The target was an HTH LytTR-type domain-containing protein from Bacillota, possibly a single domain of it: MGEYIPVITKECSRKVRVDDIVYLEQRQRKVGIVTREATYECYEKISNIEKQLDERFYHTLKKLVVNLEQISAMRDQNVVFQNGTVLMLGRESYIRTKQVYTAYLRKLI

The starting design was an 88-residue minibinder: MLEELRGMSDEEAVAFLERLPDEAFVELFGEDEEEMRELRELRRSERGRRAVAEAVLRFYRQFVANGSKSAGFEDGFRDILEEARRAQ

Backbone model:
């Protein structure tokens, strides 16, 4: 239940493993779904995709949803993901996201 | 616009950013009215215009050096404005 989400475009219909999602980014009318293997795009609102996800995902910015489970570290206003991807945030968003990520880590212990 | 900065020296980039109209920053950073008002105020003087350009470039260079994605760049606008104001 909830292992995959559908990503349907004119050229391809596919299922994407939720566990593989690193982050979602709203790019005007499209959502970029960045996974460990590839990036997919579809015409959709990020909020509609977020509804199919779970508590591992945090809505960091209006246009950005990150998978806390895929974060390897946070430092110097950067969110570093396990796949090497780096997202730099503004100071206020960084502090807020770091608090959420730290709380997430403490639940793992 | 961010692609244009990639190939420029620091001097070229600062000059490029200094000559941009204020409206061009909406494309980079969004349309928050308060932040755009502060930007316009800072850029009224030659010193402020340069301070803004230098702050934008510093953030951009760090952003690129980290291989960061564009969604986070817009979020840095408040940091940039604070840096520019302090540099005056």
């Amino acid at each position: 239940m909830g292992e995959y989400i559908p990503v349907i475009t004119k050229e391809c219909s596919r299922k994407v493993r939720v566990d593989d999602i690193v982050y979602l980014e709203q790019r005007q009318r499209k959502v970029g779904i960045v996974t460990r293997e590839a990036t997919y795009e579809c015409y959709e609102k990020i909020s509609n995709i977020e509804k199919q996800l779970d508590e591992r995902f945090y809505h960091t910015l209006k246009k950005l949803v990150v998978n806390l489970e895929q974060i390897s570290a946070m430092r110097d206003q950067n969110v570093v993901f396990q796949n090497g991807t780096v997202l730099m945030l503004g100071r206020e968003s960084y502090i807020r996201t770091k608090q959420v990520y730290t709380a997430y880590l403490r639940k793992l212990i | 616009m961010l692609e244009e900065l990639r190939g420029m020296s620091d001097e070229e980039a600062v000059a490029f950013l200094e000559r941009l109209p204020d409206e061009a920053f909406v494309e980079l950073f969004g349309e928050d009215e308060e932040e755009m008002r502060e930007l316009r105020e800072l850029r009224r003087s030659e010193r402020g215009r340069r301070a803004v350009a230098e702050a934008v470039l510093r953030f951009y260079r760090q952003f690129v050096a980290n291989g960061s994605k564009s969604a986070g760049f817009e979020d840095g606008f408040r940091d940039i404005l604070e840096e520019a104001r302090r540099a005056q």

The site on the target centered on a strand running from Thr85 to Met88, followed by a loop through Gly90 and a helix bearing Arg91, Glu92 and Ser93. Tyr23, Glu25, Leu61, Lys63, Gln77 and Asn78 lay around it. The binder met this surface with its fourth helix (Phe59, Gln62, Phe63, Asn66), a loop (Ser68, Lys69, Ala71) and its fifth helix (Glu74, Asp75, Arg78, Asp79, Glu82).

All structures were predicted, and every effect came from comparing modelled interfaces rather than from measurement. Each design was built on the best one so far, called the parent sequence, and judged against it.

The first design was F63H/F73L. Binder Phe63 had rested on target Met88, which Phe73 only grazed. Introducing the pair lowered the predicted affinity. The complex could not be modelled with confidence, so neither change could be singled out.

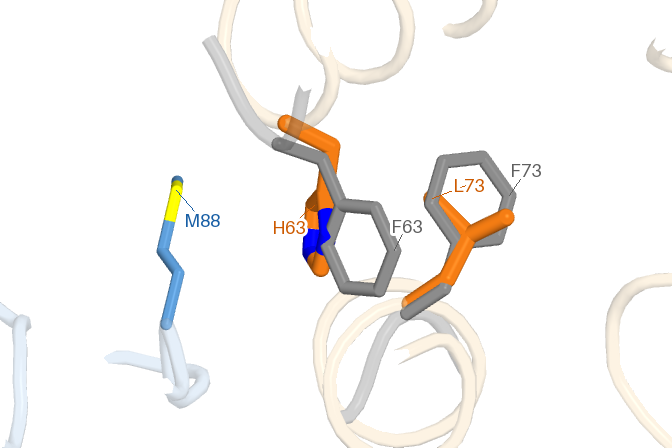
F63H/F73L near target Met88, with old side chains in gray, new ones in orange and target residues in blue. In every panel, a dashed line is a polar contact in that particular model; some don't hold up in repeat predictions, and the text doesn't count them.

G76L replaced a fifth-helix glycine that had just brushed target Gly90. In this variant, the predicted bond with the target was about as strong as in the parent sequence. Leu76 reached target Met88, but binder Phe63 lost that residue and Lys69 lost target Leu87, suggesting an even trade. The change was not kept.

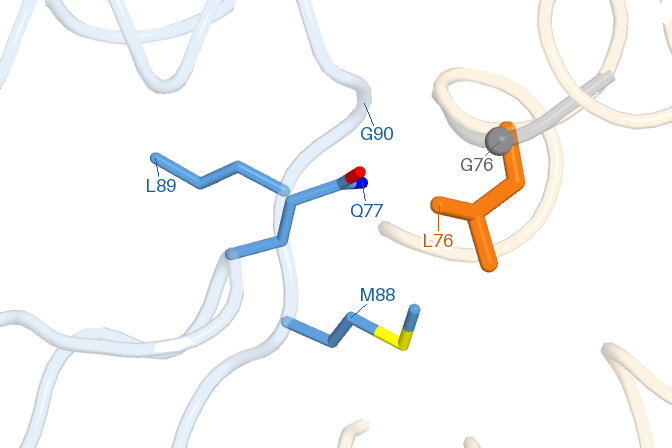
G76L with target Gln77, Met88, Leu89 and Gly90.

D75S/G76L altered the same glycine and its neighbor Asp75, which had lain against target Leu61 and hydrogen-bonded to Ser93 and the Gly90 backbone. With both changes, the modelled association seemed to hold. Ser75 retained the Leu61 and Gly90 contacts, while Leu76 lay along target Met88 to Gly90. Binder Lys69 left target Leu87, and Glu74 lost its salt bridge to target Lys63. Apparently position 75 could do without a charge, but the parent sequence stayed.

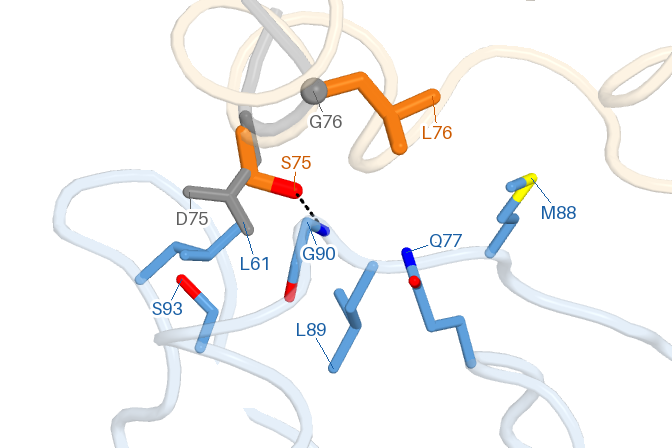
D75S/G76L with target Leu61, Gln77, Met88 to Gly90 and Ser93.

D75Y put an aromatic ring in place of that aspartate, beside target Leu61, Gly90 and Ser93. Introducing it reduced the computed affinity. No reliable binding arrangement emerged. Since serine had been accommodated, tyrosine was probably too bulky for a position so close to the target's backbone.

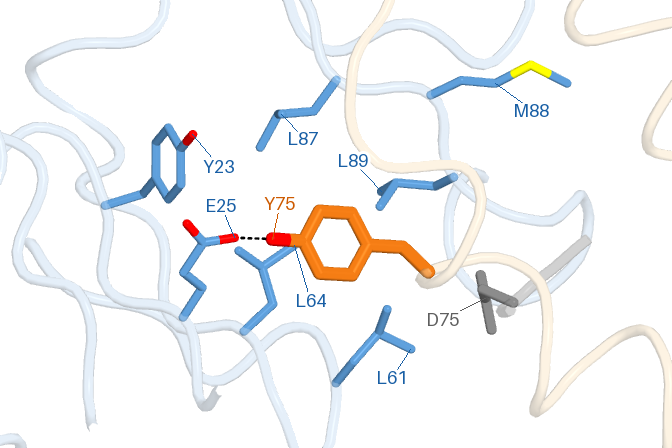
D75Y with target residues including Leu61, Leu64 and Leu87 to Leu89.

Q62M/S68P changed two binder contacts with target Met88: Gln62 had leaned on it, and Ser68 had hydrogen-bonded to its backbone. The predicted bond was far weaker than in the parent sequence, and the binder's placement was uncertain. Proline may have distorted the loop, although methionine's share could not be separated.

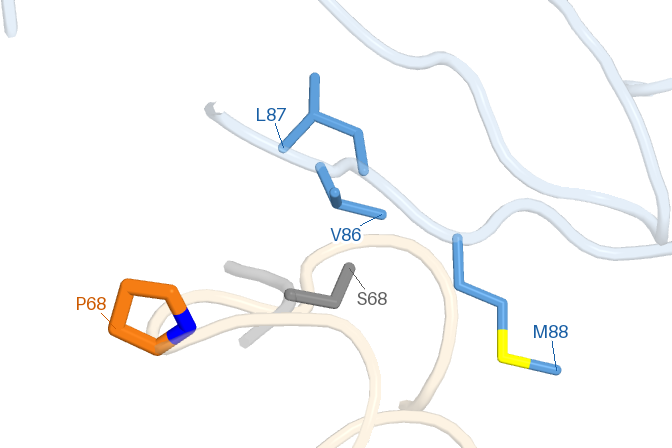
S68P near target Val86, Leu87 and Met88, with the variant laid onto the earlier design's pose.

F73L then came alone, at the phenylalanine that scarcely reached target Met88. The modelled association seemed to deteriorate, again without a trustworthy complex. So slight a contact did not explain this; the ring may instead have supported the binder's own fold.

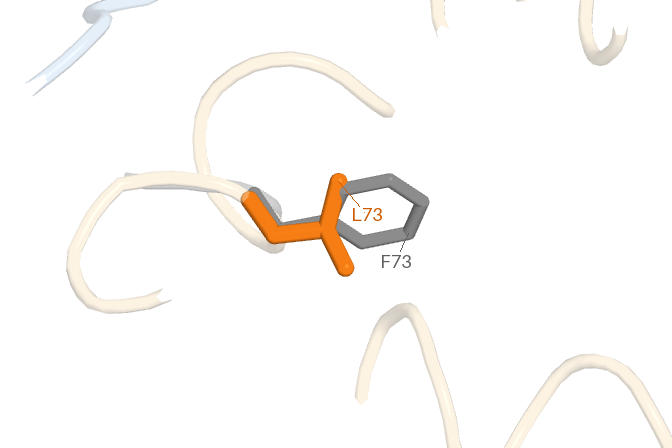
F73L, with no target residue close enough to be drawn.

D79T altered a well-connected residue. Binder Asp79 had lain against target Gly90 and Arg91, hydrogen-bonded to Gln77 and the Arg91 backbone, and formed a salt bridge with Arg91. Introducing threonine sharply lowered the predicted affinity and left the docking unresolved. A neutral, branched side chain presumably could not replace the carboxylate at the start of the target's helix, where backbone NH groups welcome negative charge.

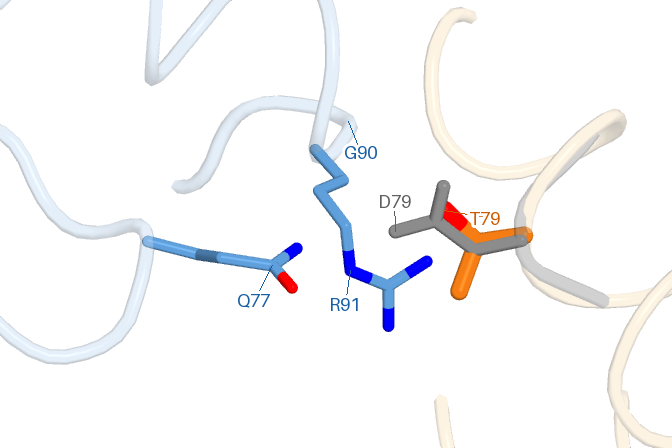
D79T near target Gln77, Gly90 and Arg91, with the variant laid onto the earlier design's pose.

R78T replaced the binder arginine that had rested against target Glu92 in a salt bridge. In this variant, the computed bond was weaker than in the parent sequence. No dependable structure showed the new contacts, but threonine likely lacked both the reach and the charge to engage the glutamate.

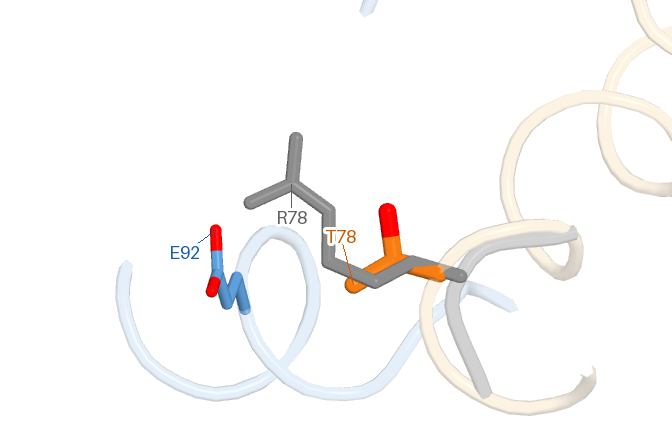
R78T with target Glu92.

S68A removed the loop hydroxyl that had hydrogen-bonded to the backbone of target Met88. With this change, the predicted association seemed to improve greatly. Ala68 settled against target Val86 and Leu87, and binder Ala71 gained Tyr23 while giving up its backbone hydrogen bond to Glu25. Binder Phe63 eased away from target Met88, and Glu82 lost its salt bridge to Arg91.

A small nonpolar group probably suited this hydrophobic stretch better than a hydroxyl did. In the resulting complex, binder Lys69 also made a backbone-to-backbone hydrogen bond with target Val86, the kind that joins adjacent strands. S68A was carried forward into the new parent sequence.

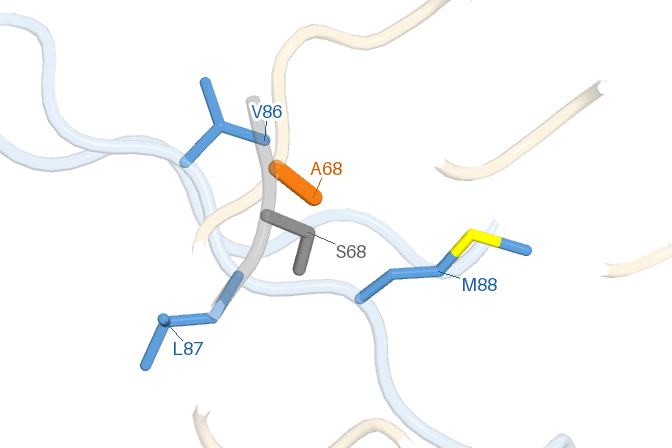
S68A with target Val86, Leu87 and Met88.

K69S/G76L changed that lysine, which also touched target Leu87, and the glycine near target Gly90. Introducing the pair greatly reduced the predicted affinity. Ser69 hydrogen-bonded to target Glu25 instead of Val86, Leu76 met Met88, and binder Ala68 and Ala71 lost Val86 and Tyr23, respectively. Despite new contacts elsewhere, the loop appeared to have slipped from its seat.

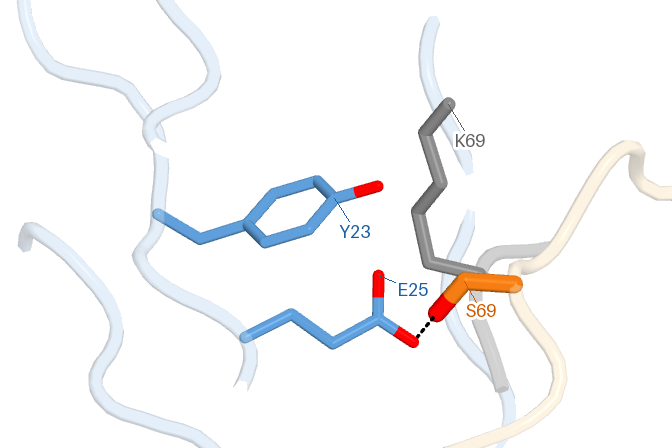
K69S near target Tyr23 and Glu25, with the old binder laid onto the new pose.

F63A trimmed a ring that by now only skimmed target Met88. The modelled bond was much weaker than in the parent sequence. The binder shifted, bringing Ala63 onto target Val86 and Glu74 near the like-charged target Glu25. Its hydrogen bond to target Asn78 disappeared, as did loop contacts with Leu87 and Glu25. In this setting, the ring may have helped position the binder.

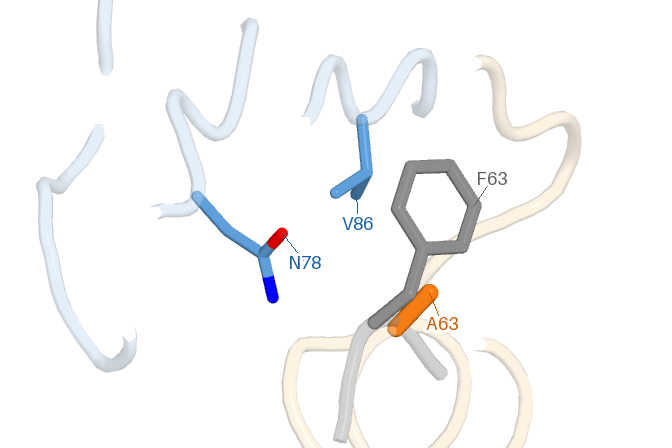
F63A near target Asn78 and Val86, with the old binder laid onto the new pose.

G76L returned by itself, now alongside Ala68, at the glycine bordering target Gly90. The computed association seemed to deteriorate badly. Leu76 again reached target Met88, but binder Ala68 and Lys69 both lost their hold on Val86. A change that had been neutral with Ser68 was now costly, perhaps because its bulk prevented the loop's new seating.

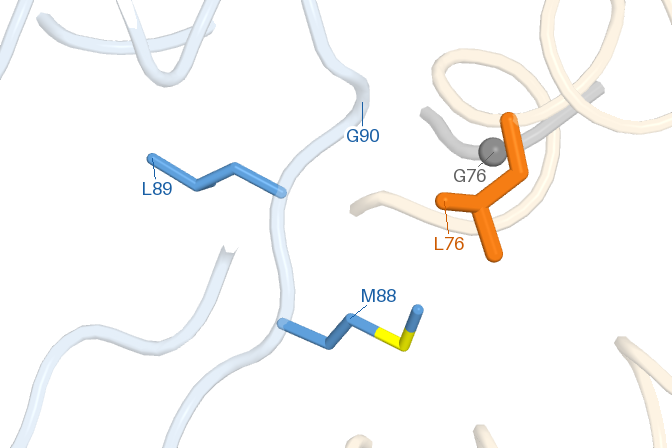
G76L with target Met88, Leu89 and Gly90.

F63A/E82R combined removal of the ring near target Met88 with a charge reversal at binder Glu82, which had sat close to the like-charged target Glu92. Introducing both cut the predicted affinity severely, and no credible complex was obtained. F63A alone had fared similarly, so little could be concluded about the arginine.

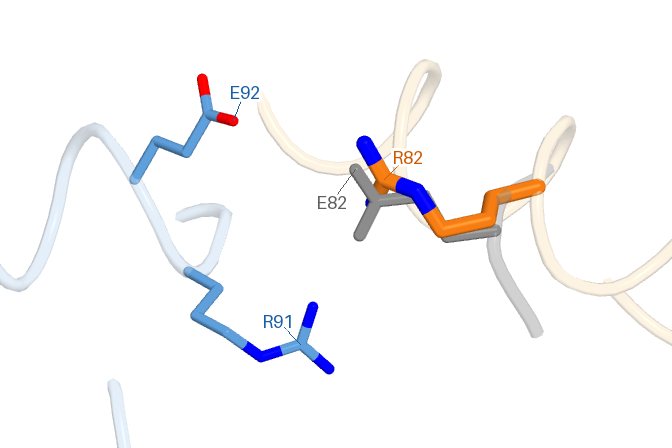
E82R with target Arg91 and Glu92.

K69S alone shortened the lysine that had touched target Leu87 and paired with the Val86 backbone. In this variant, the predicted bond was weaker than in the parent sequence. Ser69 preserved the backbone pairing and added a hydrogen bond to target Tyr23, but no longer covered Leu87. The lysine's long hydrocarbon stem was probably worth more than the new polar contact.

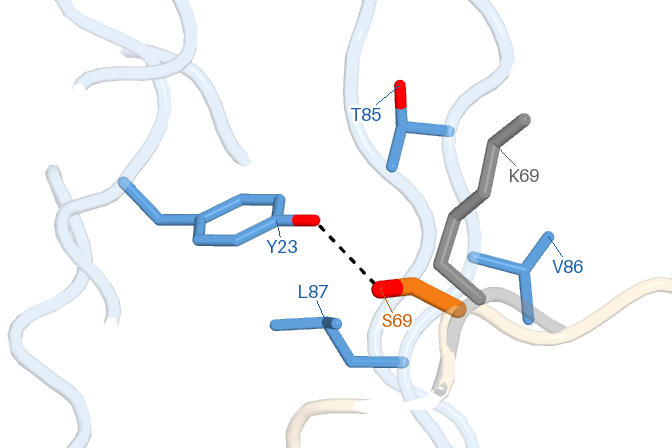
K69S with target Tyr23, Thr85, Val86 and Leu87.

A71F enlarged the loop alanine that had nestled against target Tyr23 and Glu25. The modelled association seemed to worsen considerably. Phe71 touched target Glu25, Leu64 and Leu87 but not Tyr23, and binder Glu74 lost its salt bridge to target Lys63. Although other contacts formed with target Met88 and Thr85, the ring may have crowded the loop and shielded Glu25 from water.

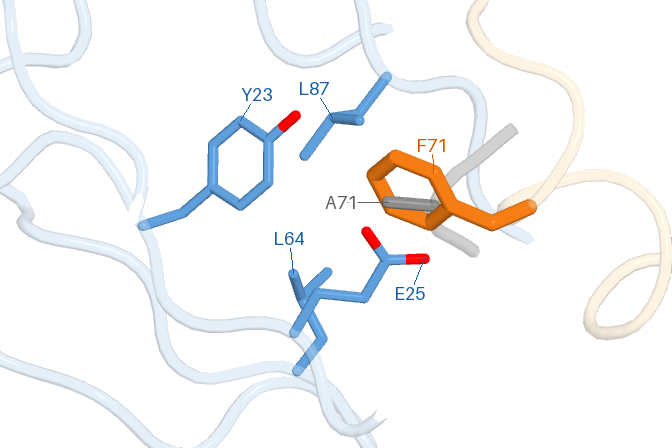
A71F with target Tyr23, Glu25, Leu64 and Leu87.

D79E lengthened the binder aspartate that had contacted target Gly90 and hydrogen-bonded to Gln77 and the Arg91 backbone. Introducing it lowered the computed affinity substantially, leaving the binder's position in doubt. Together with the threonine result, this suggested that the site needed aspartate's particular reach as well as its charge.

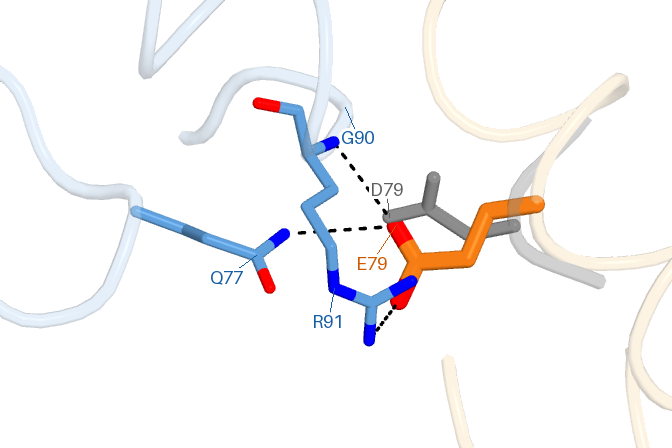
D79E with target Gln77, Gly90 and Arg91.

F63L offered a smaller hydrophobic side chain where phenylalanine had lightly touched target Met88. The predicted bond was far weaker than in the parent sequence. Leu63 did contact Met88, but binder Asn66 lost its hydrogen bond to target Asn78, and Ala71 left Tyr23 and Glu25. As with alanine, the cost seemed to come from disturbed contacts elsewhere.

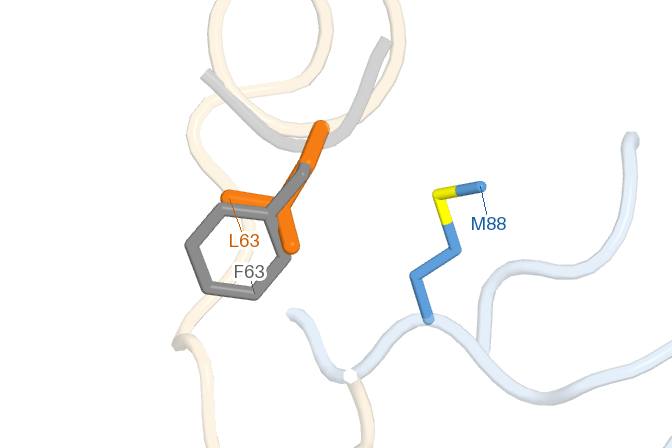
F63L with target Met88.

G76L/E82R changed the glycine beside target Gly90 and the glutamate near target Glu92. With this pair, the modelled association seemed to deteriorate. Leu76 met target Met88, and the loop again lost Val86. Arg82 formed a salt bridge with Glu92 but approached the positive target Arg91. The decline was milder than with G76L alone, so the arginine may have offered partial compensation.

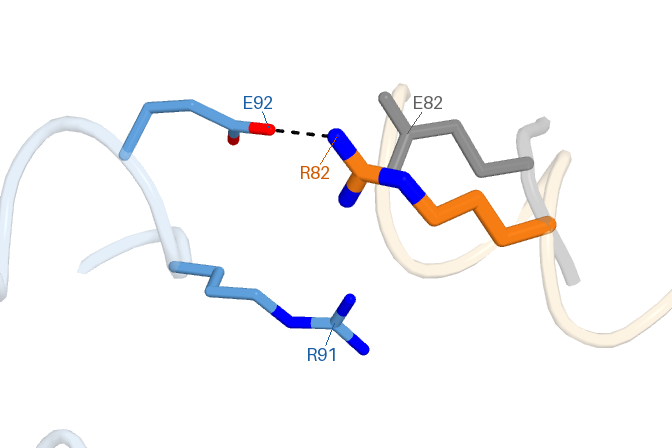
E82R with target Arg91 and Glu92.

F63A/D75S shrank both the ring at the edge of target Met88 and the aspartate contacting target Leu61, Gly90 and Ser93. Introducing the pair raised the predicted affinity. Ala63 rested on Met88, and Ser75 kept Leu61 and the hydrogen bond to the Gly90 backbone. Binder Glu74 traded target Lys63 for Leu61, while Asp79 regained its salt bridge with Arg91. Hydrogen bonds to target Asn78, Gln77 and Ser93 were lost.

Because F63A alone had done poorly, Ser75 evidently mattered in this combination, perhaps by sparing a charge next to Leu61 and letting the binder settle differently. D75S was never tested alone, so the gain belonged to the pair, and both changes were kept.

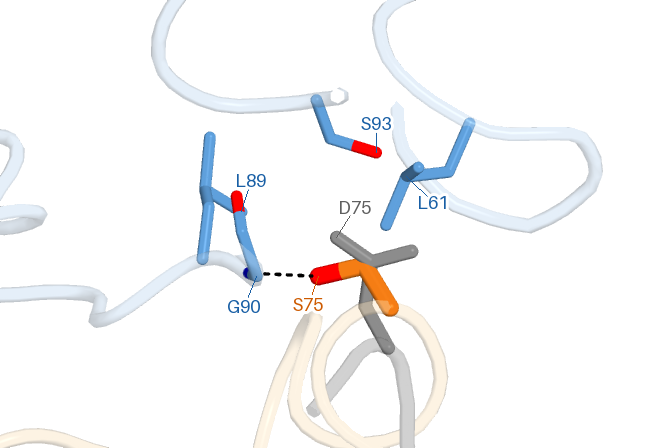
D75S with target Leu61, Leu89, Gly90 and Ser93.

The best design overall was therefore F63A/S68A/D75S, with a confidently modelled interface and far stronger predicted binding than the start: MLEELRGMSDEEAVAFLERLPDEAFVELFGEDEEEMRELRELRRSERGRRAVAEAVLRFYRQAVANGAKSAGFESGFRDILEEARRAQ

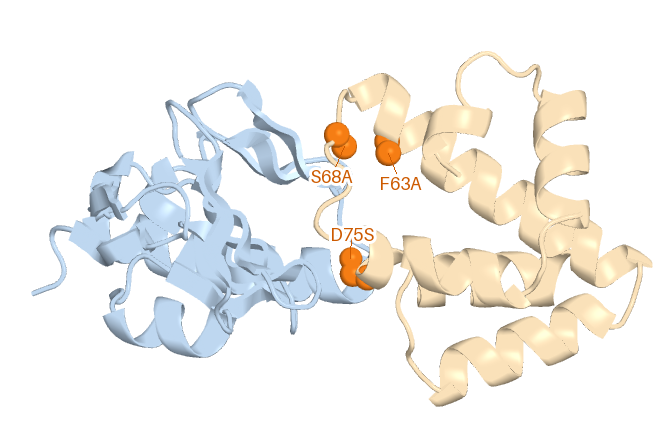
The whole final complex, with the target in pale blue, the binder in pale orange and side chains that differ from the start as orange spheres.

For this target, the predictions favored a binder loop lying closely along Val86 and Leu87: alanine at 68, a long side chain such as lysine at 69 with its backbone paired to Val86, and a small residue at 71 against target Tyr23 and Glu25. Binder Phe59, Gln62 and Ala63 covered target Met88, with Asn66 beside Asn78, though alanine at 63 was favored only together with serine at 75. On the fifth helix, the predictions favored that small hydrogen-bonding residue facing target Leu61 and Gly90, arginine at 78 for Glu92, and specifically aspartate at 79 for Arg91.

They disfavored aromatic bulk at binder positions 71 and 75, leucine at 76 once Ala68 was present, leucine in place of Phe63 or Phe73, and possibly proline in the loop. Extra contact with target Met88 did not pay in these models when it cost the loop its fit.